The target is a DUF6894 family protein from an unclassified Bradyrhizobium, possibly a single domain of it.

Target sequence: MPRYVFRIRQGTYSSDVHVDLADHDAAWHEGAKVCSDLIRDVVEDLKDSPEWRLEVSDEADEPLYLFRLTAETFKKE

Starting nanobody, numbered sequentially along the chain: QVQLAESGGGLVQAGGSLRLSCAASGRTSSLTAMGWFRQAPGKERDFVAGIYLSRSIPYYADSVKGRFTITRDNYKNTLYLQMDSLKPEDTAVYYCKGRYYNPVRGKYEYVWGQGTLVTVSS

This is the structural model for those sequences.
């Protein structure tokens, strides 16, 4: 059963999560589900740390997918 | 409607370990996030570790990653911080912070615990 590494990064915060999944397509869908489940938590932090990243790699550390959530403020000050 | 109470602080030698607890009470089902912060003398309150409650995914400040472990019990009412390989720089008051959705006000609100002192002596 293939192992995947999900690396979450935002500002100085980080998390590395190891997940056993059937294949690369399952890893894509799990990545998308992580984003969907976390969207409200992530959006609240984007005002102060404007980029959140989820990087998905296989067990050979080959990068497969990048999910990135960003927010920009156009209001000039 | 949510109260947080920290415990487990104390004096410990450098290289030692300590486990902090944060008991949540009240309308705990409204919690969406929980985490630990600390405030050293003369400094601002800094983030230590948090957990995304929707998937129980922990995340850490770089300064504690690999040494501290945040966990939550089976009832999701108590948050723990296991602190290993403690350094004098970890000396601070540690605060538990919760985020909940307030349906009356239609927004997220925050609650803090009272804090628990951790002193790491060299």
């Amino acid at each position: 059963m293939p192992r995947y590494v999900f690396r979450i990064r935002q500002g100085t915060y980080s998390s590395d999560v190891h997940v056993d999944l059937a294949d690369h397509d399952a890893a894509w869908h799990e990545g998308a589900k992580v984003c969907s489940d976390l969207i409200r938590d992530v959006v609240e932090d984007l005002k102060d740390s404007p980029e959140w990243r989820l990087e998905v790699s296989d067990e050979a550390d080959e990068p497969l997918y990048l999910f990135r959530l960003t927010a920009e403020t156009f209001k000039k000050e | 409607q949510v109260q947080l109470a920290e415990s487990g602080g104390g004096l410990v030698q450098a290289g030692g370990s300590l486990r902090l607890s944060c008991a949540a009470s009240g309308r705990t089902s409204s919690l969406t996030a929980m985490g630990w912060f600390r405030q050293a003398p003369g400094k601002e309150r800094d983030f230590v570790a948090g957990i995304y409650l929707s998937r129980s995914i922990p995340y850490y400040a770089d300064s504690v990653k690999g040494r501290f472990t945040i966990t939550r019990d089976n009832y999701k009412n108590t948050l723990y911080l296991q602190m290993d390989s403690l350094k004098p720089e970890d000396t601070a008051v540690y605060y538990c912070k919760g985020r909940y959705y307030n349906p009356v006000r239609g927004k997220y609100e925050y609650v803090w615990g009272q804090g628990t002192l951790v002193t790491v002596s060299s």

All structures and outcomes here are computational predictions, and none has been tested experimentally.

The first candidate carries R99->A in CDR3. The starting nanobody has no reliable placement on the target, so we cannot say what R99 touches. Compared with this parent, the candidate shows a predicted loss of affinity. Its placement is also uncertain, leaving no contacts to explain the drop.

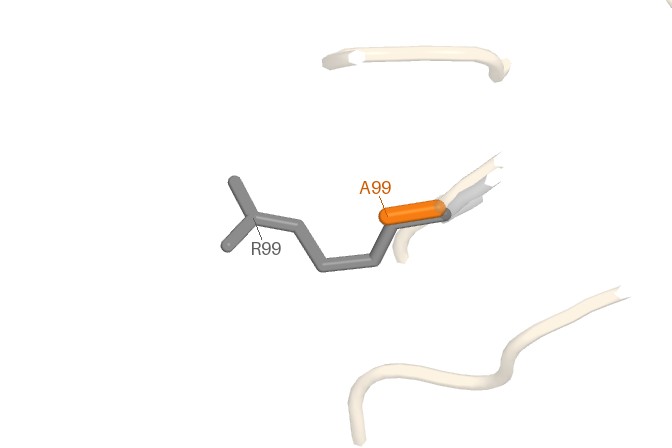
R99->A, with the old binder overlaid on the new pose, the old side chain gray and the new one orange; target residues would be blue, but none is near enough to draw. These views use one predicted model apiece and draw its polar contacts as dashes; the discussion ignores those that don't recur across predictions.

Next comes P58->T in CDR2, where the proline likewise has no contacts we can trust. This binder is predicted to bind more strongly than the parent. It now settles onto the target, with the T58 backbone hydrogen bonding to S15 on a target strand. Proline lacks an amide hydrogen and restricts the main chain, so removing it probably lets this segment lie along the strand. The edit is carried forward.

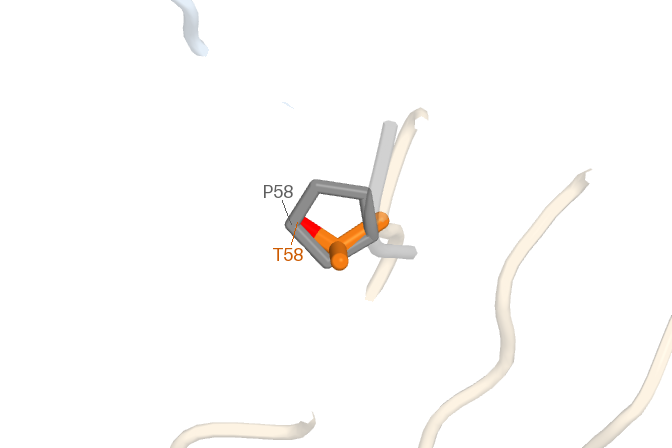
P58->T, with no target residue near enough to draw.

Y59->W enlarges the neighboring CDR2 residue, which rests against the target's Y13. The computed verdict is worse, and the binder no longer has a well-defined position. The indole may be too bulky for a spot so close to the target strand.

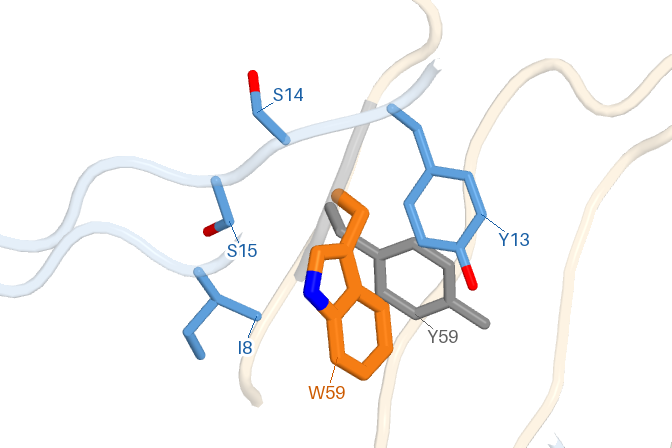
Y59->W beside the target's I8, Y13, S14 and S15.

R99->Y revisits CDR3. In the current parent, R99 forms salt bridges with D41 and D45 on a target helix, hydrogen bonds to the D41 backbone and lies against D41 and E44. With tyrosine, the complex is predicted to form far less readily, and the docking becomes uncertain. A neutral ring presumably cannot replace a positive charge among these carboxylates.

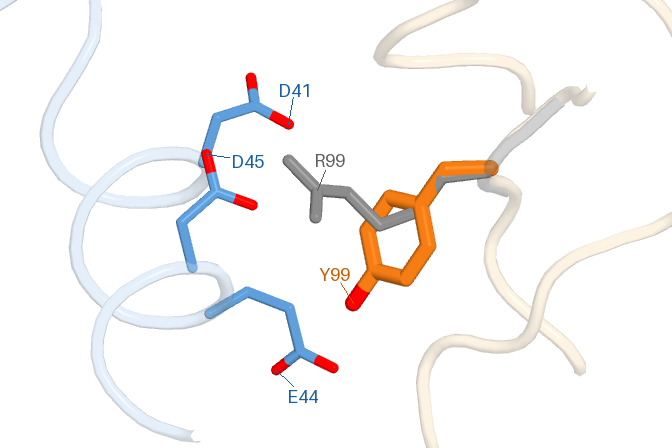
R99->Y overlaid on the parent's pose, with the target's D41, E44 and D45.

Y52->H alters a CDR2 tyrosine that packs against the target's L38 and D41 and hydrogen bonds to D45. Relative to the parent, the candidate shows a large loss of predicted affinity. No dependable arrangement emerges. Histidine is shorter and more polar, and probably covers the leucine less well.

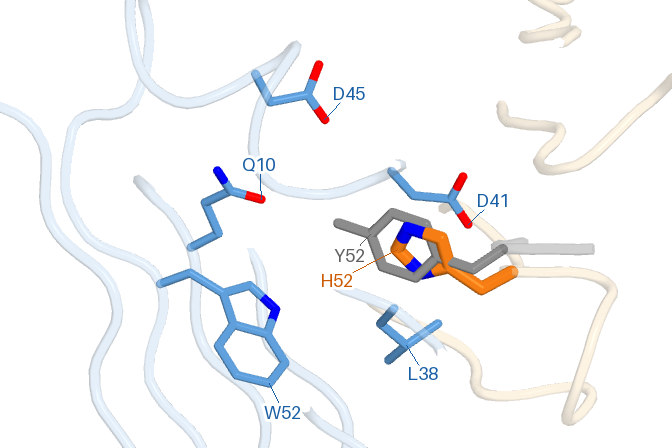
Y52->H among the target's Q10, L38, D41, D45 and W52.

R55->P removes a CDR2 arginine that pairs with E30 and D37 on the target helix while lying across V34, D37 and L38. This binder is expected to bind far more weakly than the parent, and it finds no settled position. Proline gives up both charge and reach and may also distort the loop; these effects cannot be separated here.

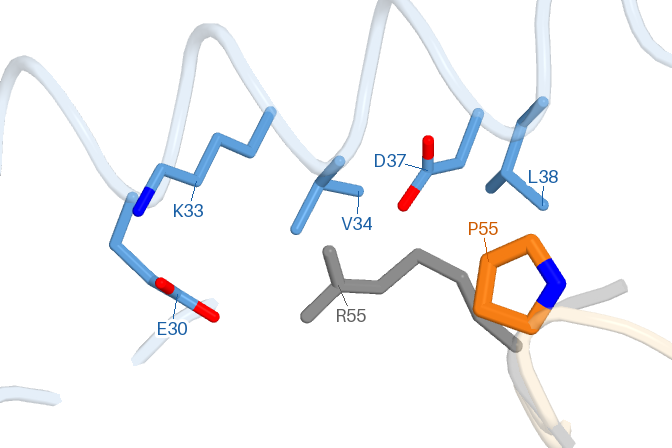
R55->P overlaid on the parent's pose, with the target's E30, K33, V34, D37 and L38.

R99->V puts a short, branched hydrocarbon in place of the arginine that bridges the target's D41 and D45. The prediction is far worse, with no trustworthy model of the complex. Like tyrosine, valine offers the acids no countercharge, which is the likely problem.

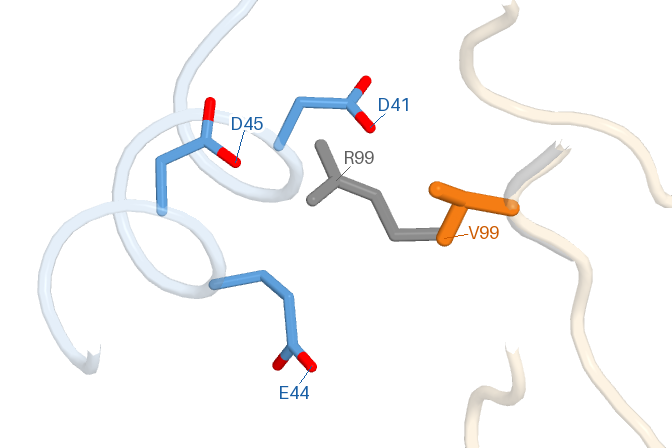
R99->V overlaid on the parent's pose, near the target's D41, E44 and D45.

Y52->K exchanges the ring lying on the target's L38 and D41 for a flexible, positive side chain. The modelled complex forms far less readily, and the binder's placement is lost. Although acids are close by, charge apparently cannot make up for the tyrosine's broad packing surface.

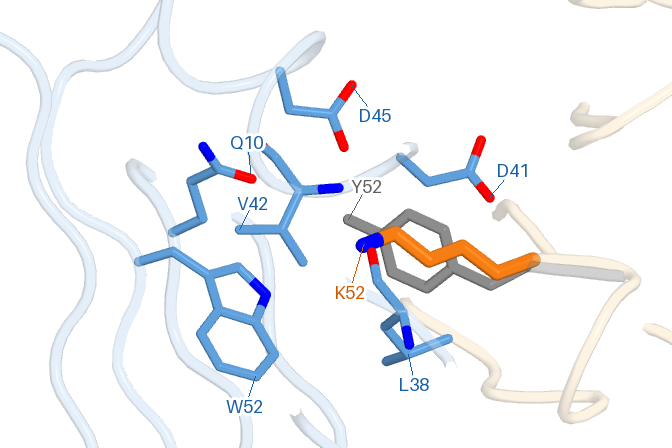
Y52->K overlaid on the parent's pose, with the target's Q10, L38, D41, V42, D45 and W52.

Y59->G strips away the side chain that leans on the target's Y13. Against the parent, the candidate shows a large gain in predicted affinity. The G59 backbone now hydrogen bonds to Y13, and the surroundings adjust: framework F47 packs on the target's T12, while the binder's Y52 picks up Y13 and trades its hydrogen bond to D45 for one to Q10. The old ring probably kept the main chains apart, and glycine lets them close. This candidate becomes the parent.

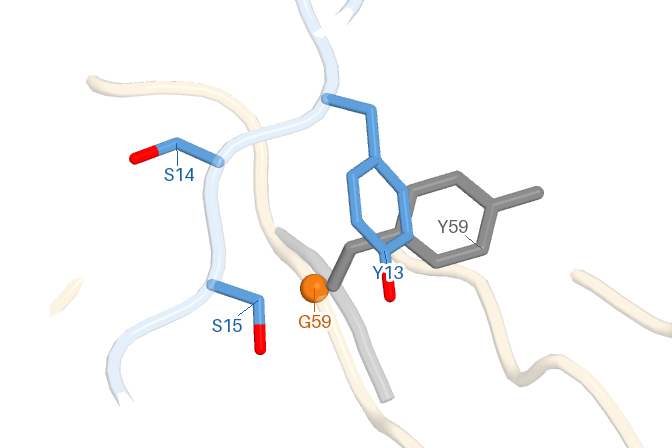
Y59->G alongside the target's Y13, S14 and S15.

R55->F replaces the arginine that still pairs with the target's E30 and D37 and packs on V34 and D37, although it also sits near the like-charged K33. This binder is predicted to bind far more weakly than the parent, and its docking is unresolved. Phenylalanine could cover the valine and avoids any repulsion from the lysine, so the salt bridges seem to matter more than either consideration.

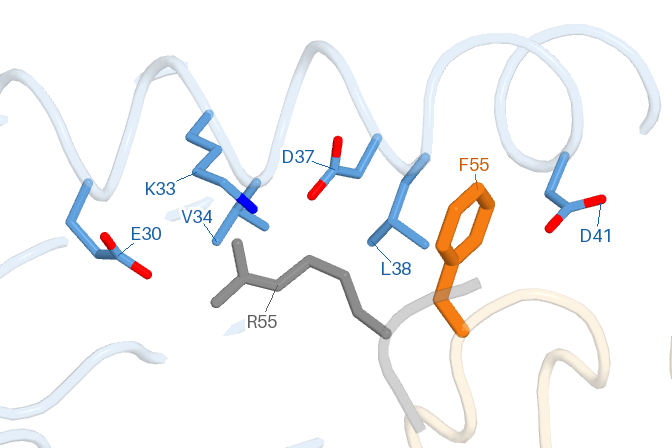
R55->F facing the target's E30, K33, V34, D37, L38 and D41.

R99->S shortens the CDR3 residue that pairs with the target's D41 and D45 and lies against E44. The computed result is worse. The binder stays docked and its Y110 gains a hydrogen bond to D45, but S99 makes no consistent contact with the target. That neutral hydrogen bond appears to be only partial compensation for the lost salt bridges.

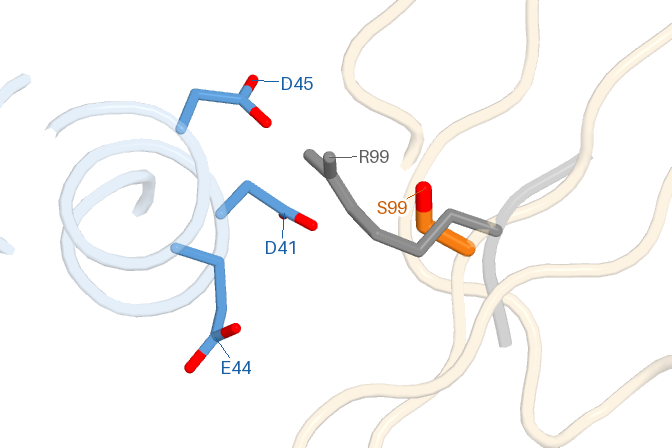
R99->S with the target's D41, E44 and D45.

G59->N adds a modest polar side chain where the glycine backbone bonds to the target's Y13. The complex is predicted to form far less readily and has no clear geometry. Even asparagine may crowd the strand, or the segment may need a backbone conformation that comes easily only to glycine.

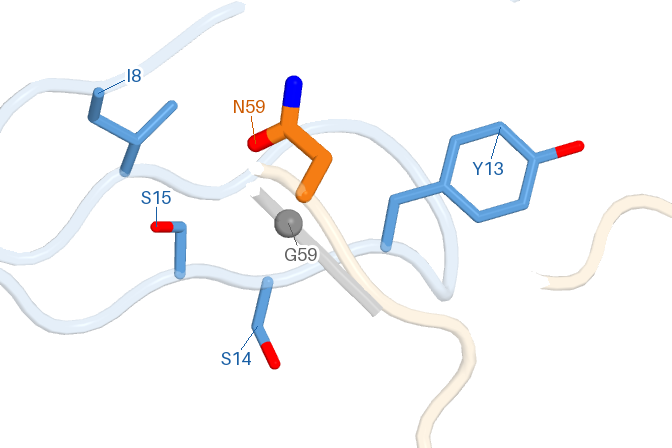
G59->N near the target's I8, Y13, S14 and S15.

R55->Y offers a ring with a hydroxyl in place of the arginine spanning the target's E30 and D37. Compared with the parent, the candidate shows a large predicted loss of affinity, and it cannot be placed reliably. A hydroxyl can donate a hydrogen bond, but that seems a poor substitute for a charged group serving both acids.

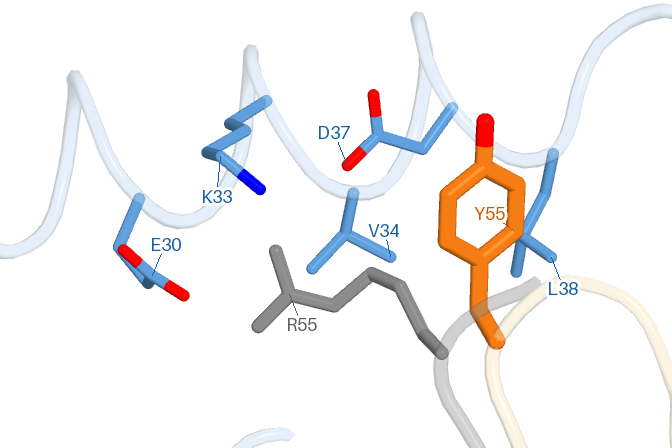
R55->Y with the target's E30, K33, V34, D37 and L38.

Y52->R changes the tyrosine that now hydrogen bonds to the target's Q10 and packs against Y13, L38 and D41. This binder is expected to bind far more weakly than the parent, with no convincing docked position. Together with histidine and lysine, the result suggests that this site, between the target's strand and helix, depends on a large, uncharged ring.

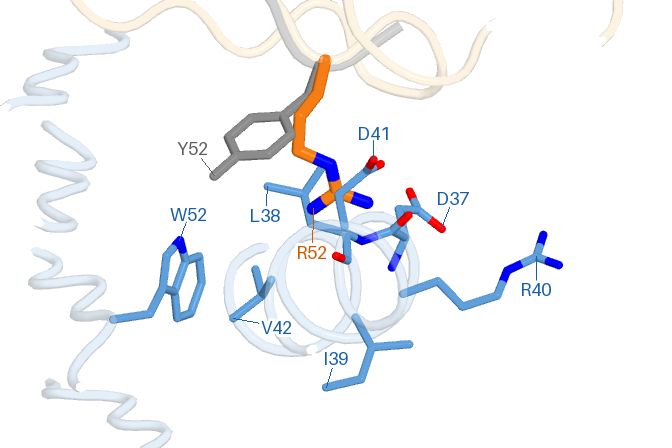
Y52->R overlaid on the parent's pose, with the target's D37, L38, I39, R40, D41, V42 and W52.

A33->R lengthens a CDR1 residue that only grazes the target's D41. The prediction is far better. The binder's R33 packs on the target's Y13 and forms a salt bridge with D45. Elsewhere, Y108 in CDR3 gains a hydrogen bond to the target's R40 backbone, and the binder's Y52 loses its bond to Q10. Arginine probably fills unused space while bringing another positive charge to the acidic helix. The edit is kept in the new parent.

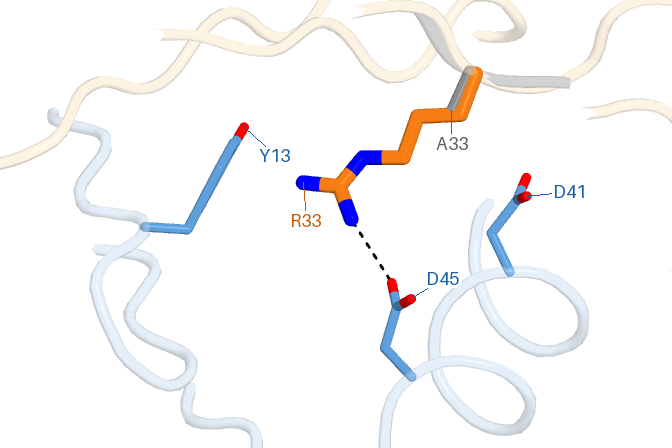
A33->R with the target's Y13, D41 and D45.

G59->E places an acidic side chain at the glycine whose backbone bonds to the target's Y13. The modelled complex forms far less readily. E59 packs on Y13, but the backbone bond is gone; the binder's R33 and Y52 also come off Y13, and F47 leaves T12. The binder's Y52 regains its bond to D45 and R99 packs on D41, much as when position 59 was tyrosine. This largely undoes the glycine's rearrangement, supporting the idea that a side chain here props the interface open.

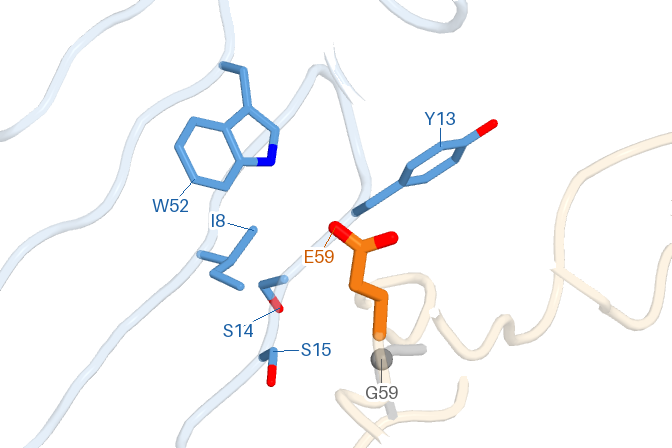
G59->E among the target's I8, Y13, S14, S15 and W52.

R55->Y is now tried on the parent containing R33, where R55 still pairs with the target's E30 and D37. Relative to that parent, the candidate shows a large loss of predicted affinity. This time it remains docked, perhaps steadied by R33, with Y55 hydrogen bonding to the target's E30 and packing on K33, V34 and D37. The ring can evidently be accommodated, which points to the missing salt bridges as the likely cost.

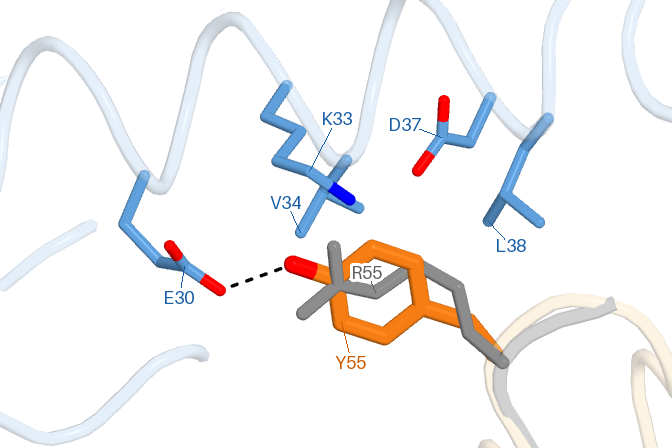
R55->Y in the R33 background, with the target's E30, K33, V34, D37 and L38.

I57->L shifts the branch point of a CDR2 side chain that packs on the target's I8 and L38, while its backbone bonds to Y13. This binder is predicted to bind about as strongly as the parent. L57 keeps I8 and the backbone bond but loses L38. The T58 backbone gains a bond to Y13 as G59 loses its own, and the binder's R33 no longer packs on Y13. These shifts appear roughly to balance, and the parent retains isoleucine.

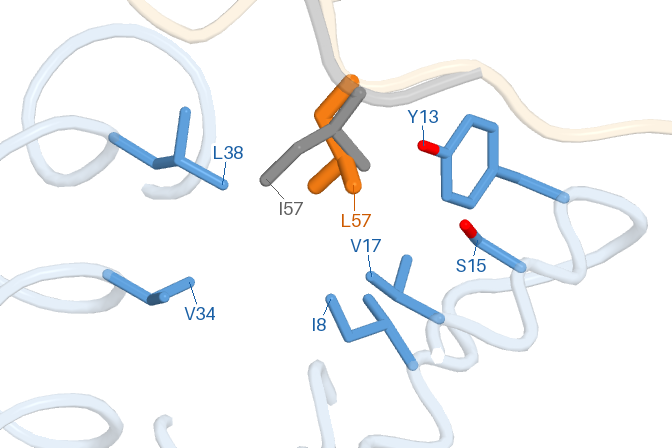
I57->L with the target's I8, Y13, S15, V17, V34 and L38.

The best design overall combines P58->T, Y59->G and A33->R. It is predicted to bind far better than the starting nanobody, and its interface is modelled with confidence.

Final sequence: QVQLAESGGGLVQAGGSLRLSCAASGRTSSLTRMGWFRQAPGKERDFVAGIYLSRSITGYADSVKGRFTITRDNYKNTLYLQMDSLKPEDTAVYYCKGRYYNPVRGKYEYVWGQGTLVTVSS

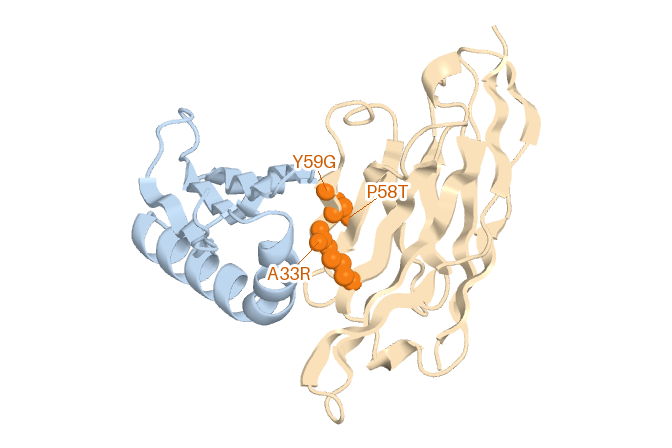
The final complex, with the target pale blue, the binder pale orange and the side chains that differ from the start shown as orange spheres.

Along the target's acidic helix, the predictions favor long, positive side chains: the binder's R55 for E30 and D37, R99 for D41 and D45, and R33 for D45. Every neutral replacement tried at 55 or 99 fares worse, whether small or aromatic. The binder's T32, Y101, Y108 and Y110 add contacts around the target's R40, D41 and E44, though no edit tests them.

Between helix and strand, the predictions favor uncharged packing. Binder position 52 prefers tyrosine against the target's Y13, L38 and D41, and histidine, lysine and arginine are all to be avoided there. Position 57 accepts either isoleucine or leucine against the target's I8.

At the strand itself, the models favor close main-chain contact, with binder residues 57 to 60 hydrogen bonding to the target's Y13, S14 and S15, flanked by framework F47 on T12 and Y13 and K65 on S14 and D16. That means threonine rather than proline at 58, and glycine at 59, where the side chains tried all appear to get in the way.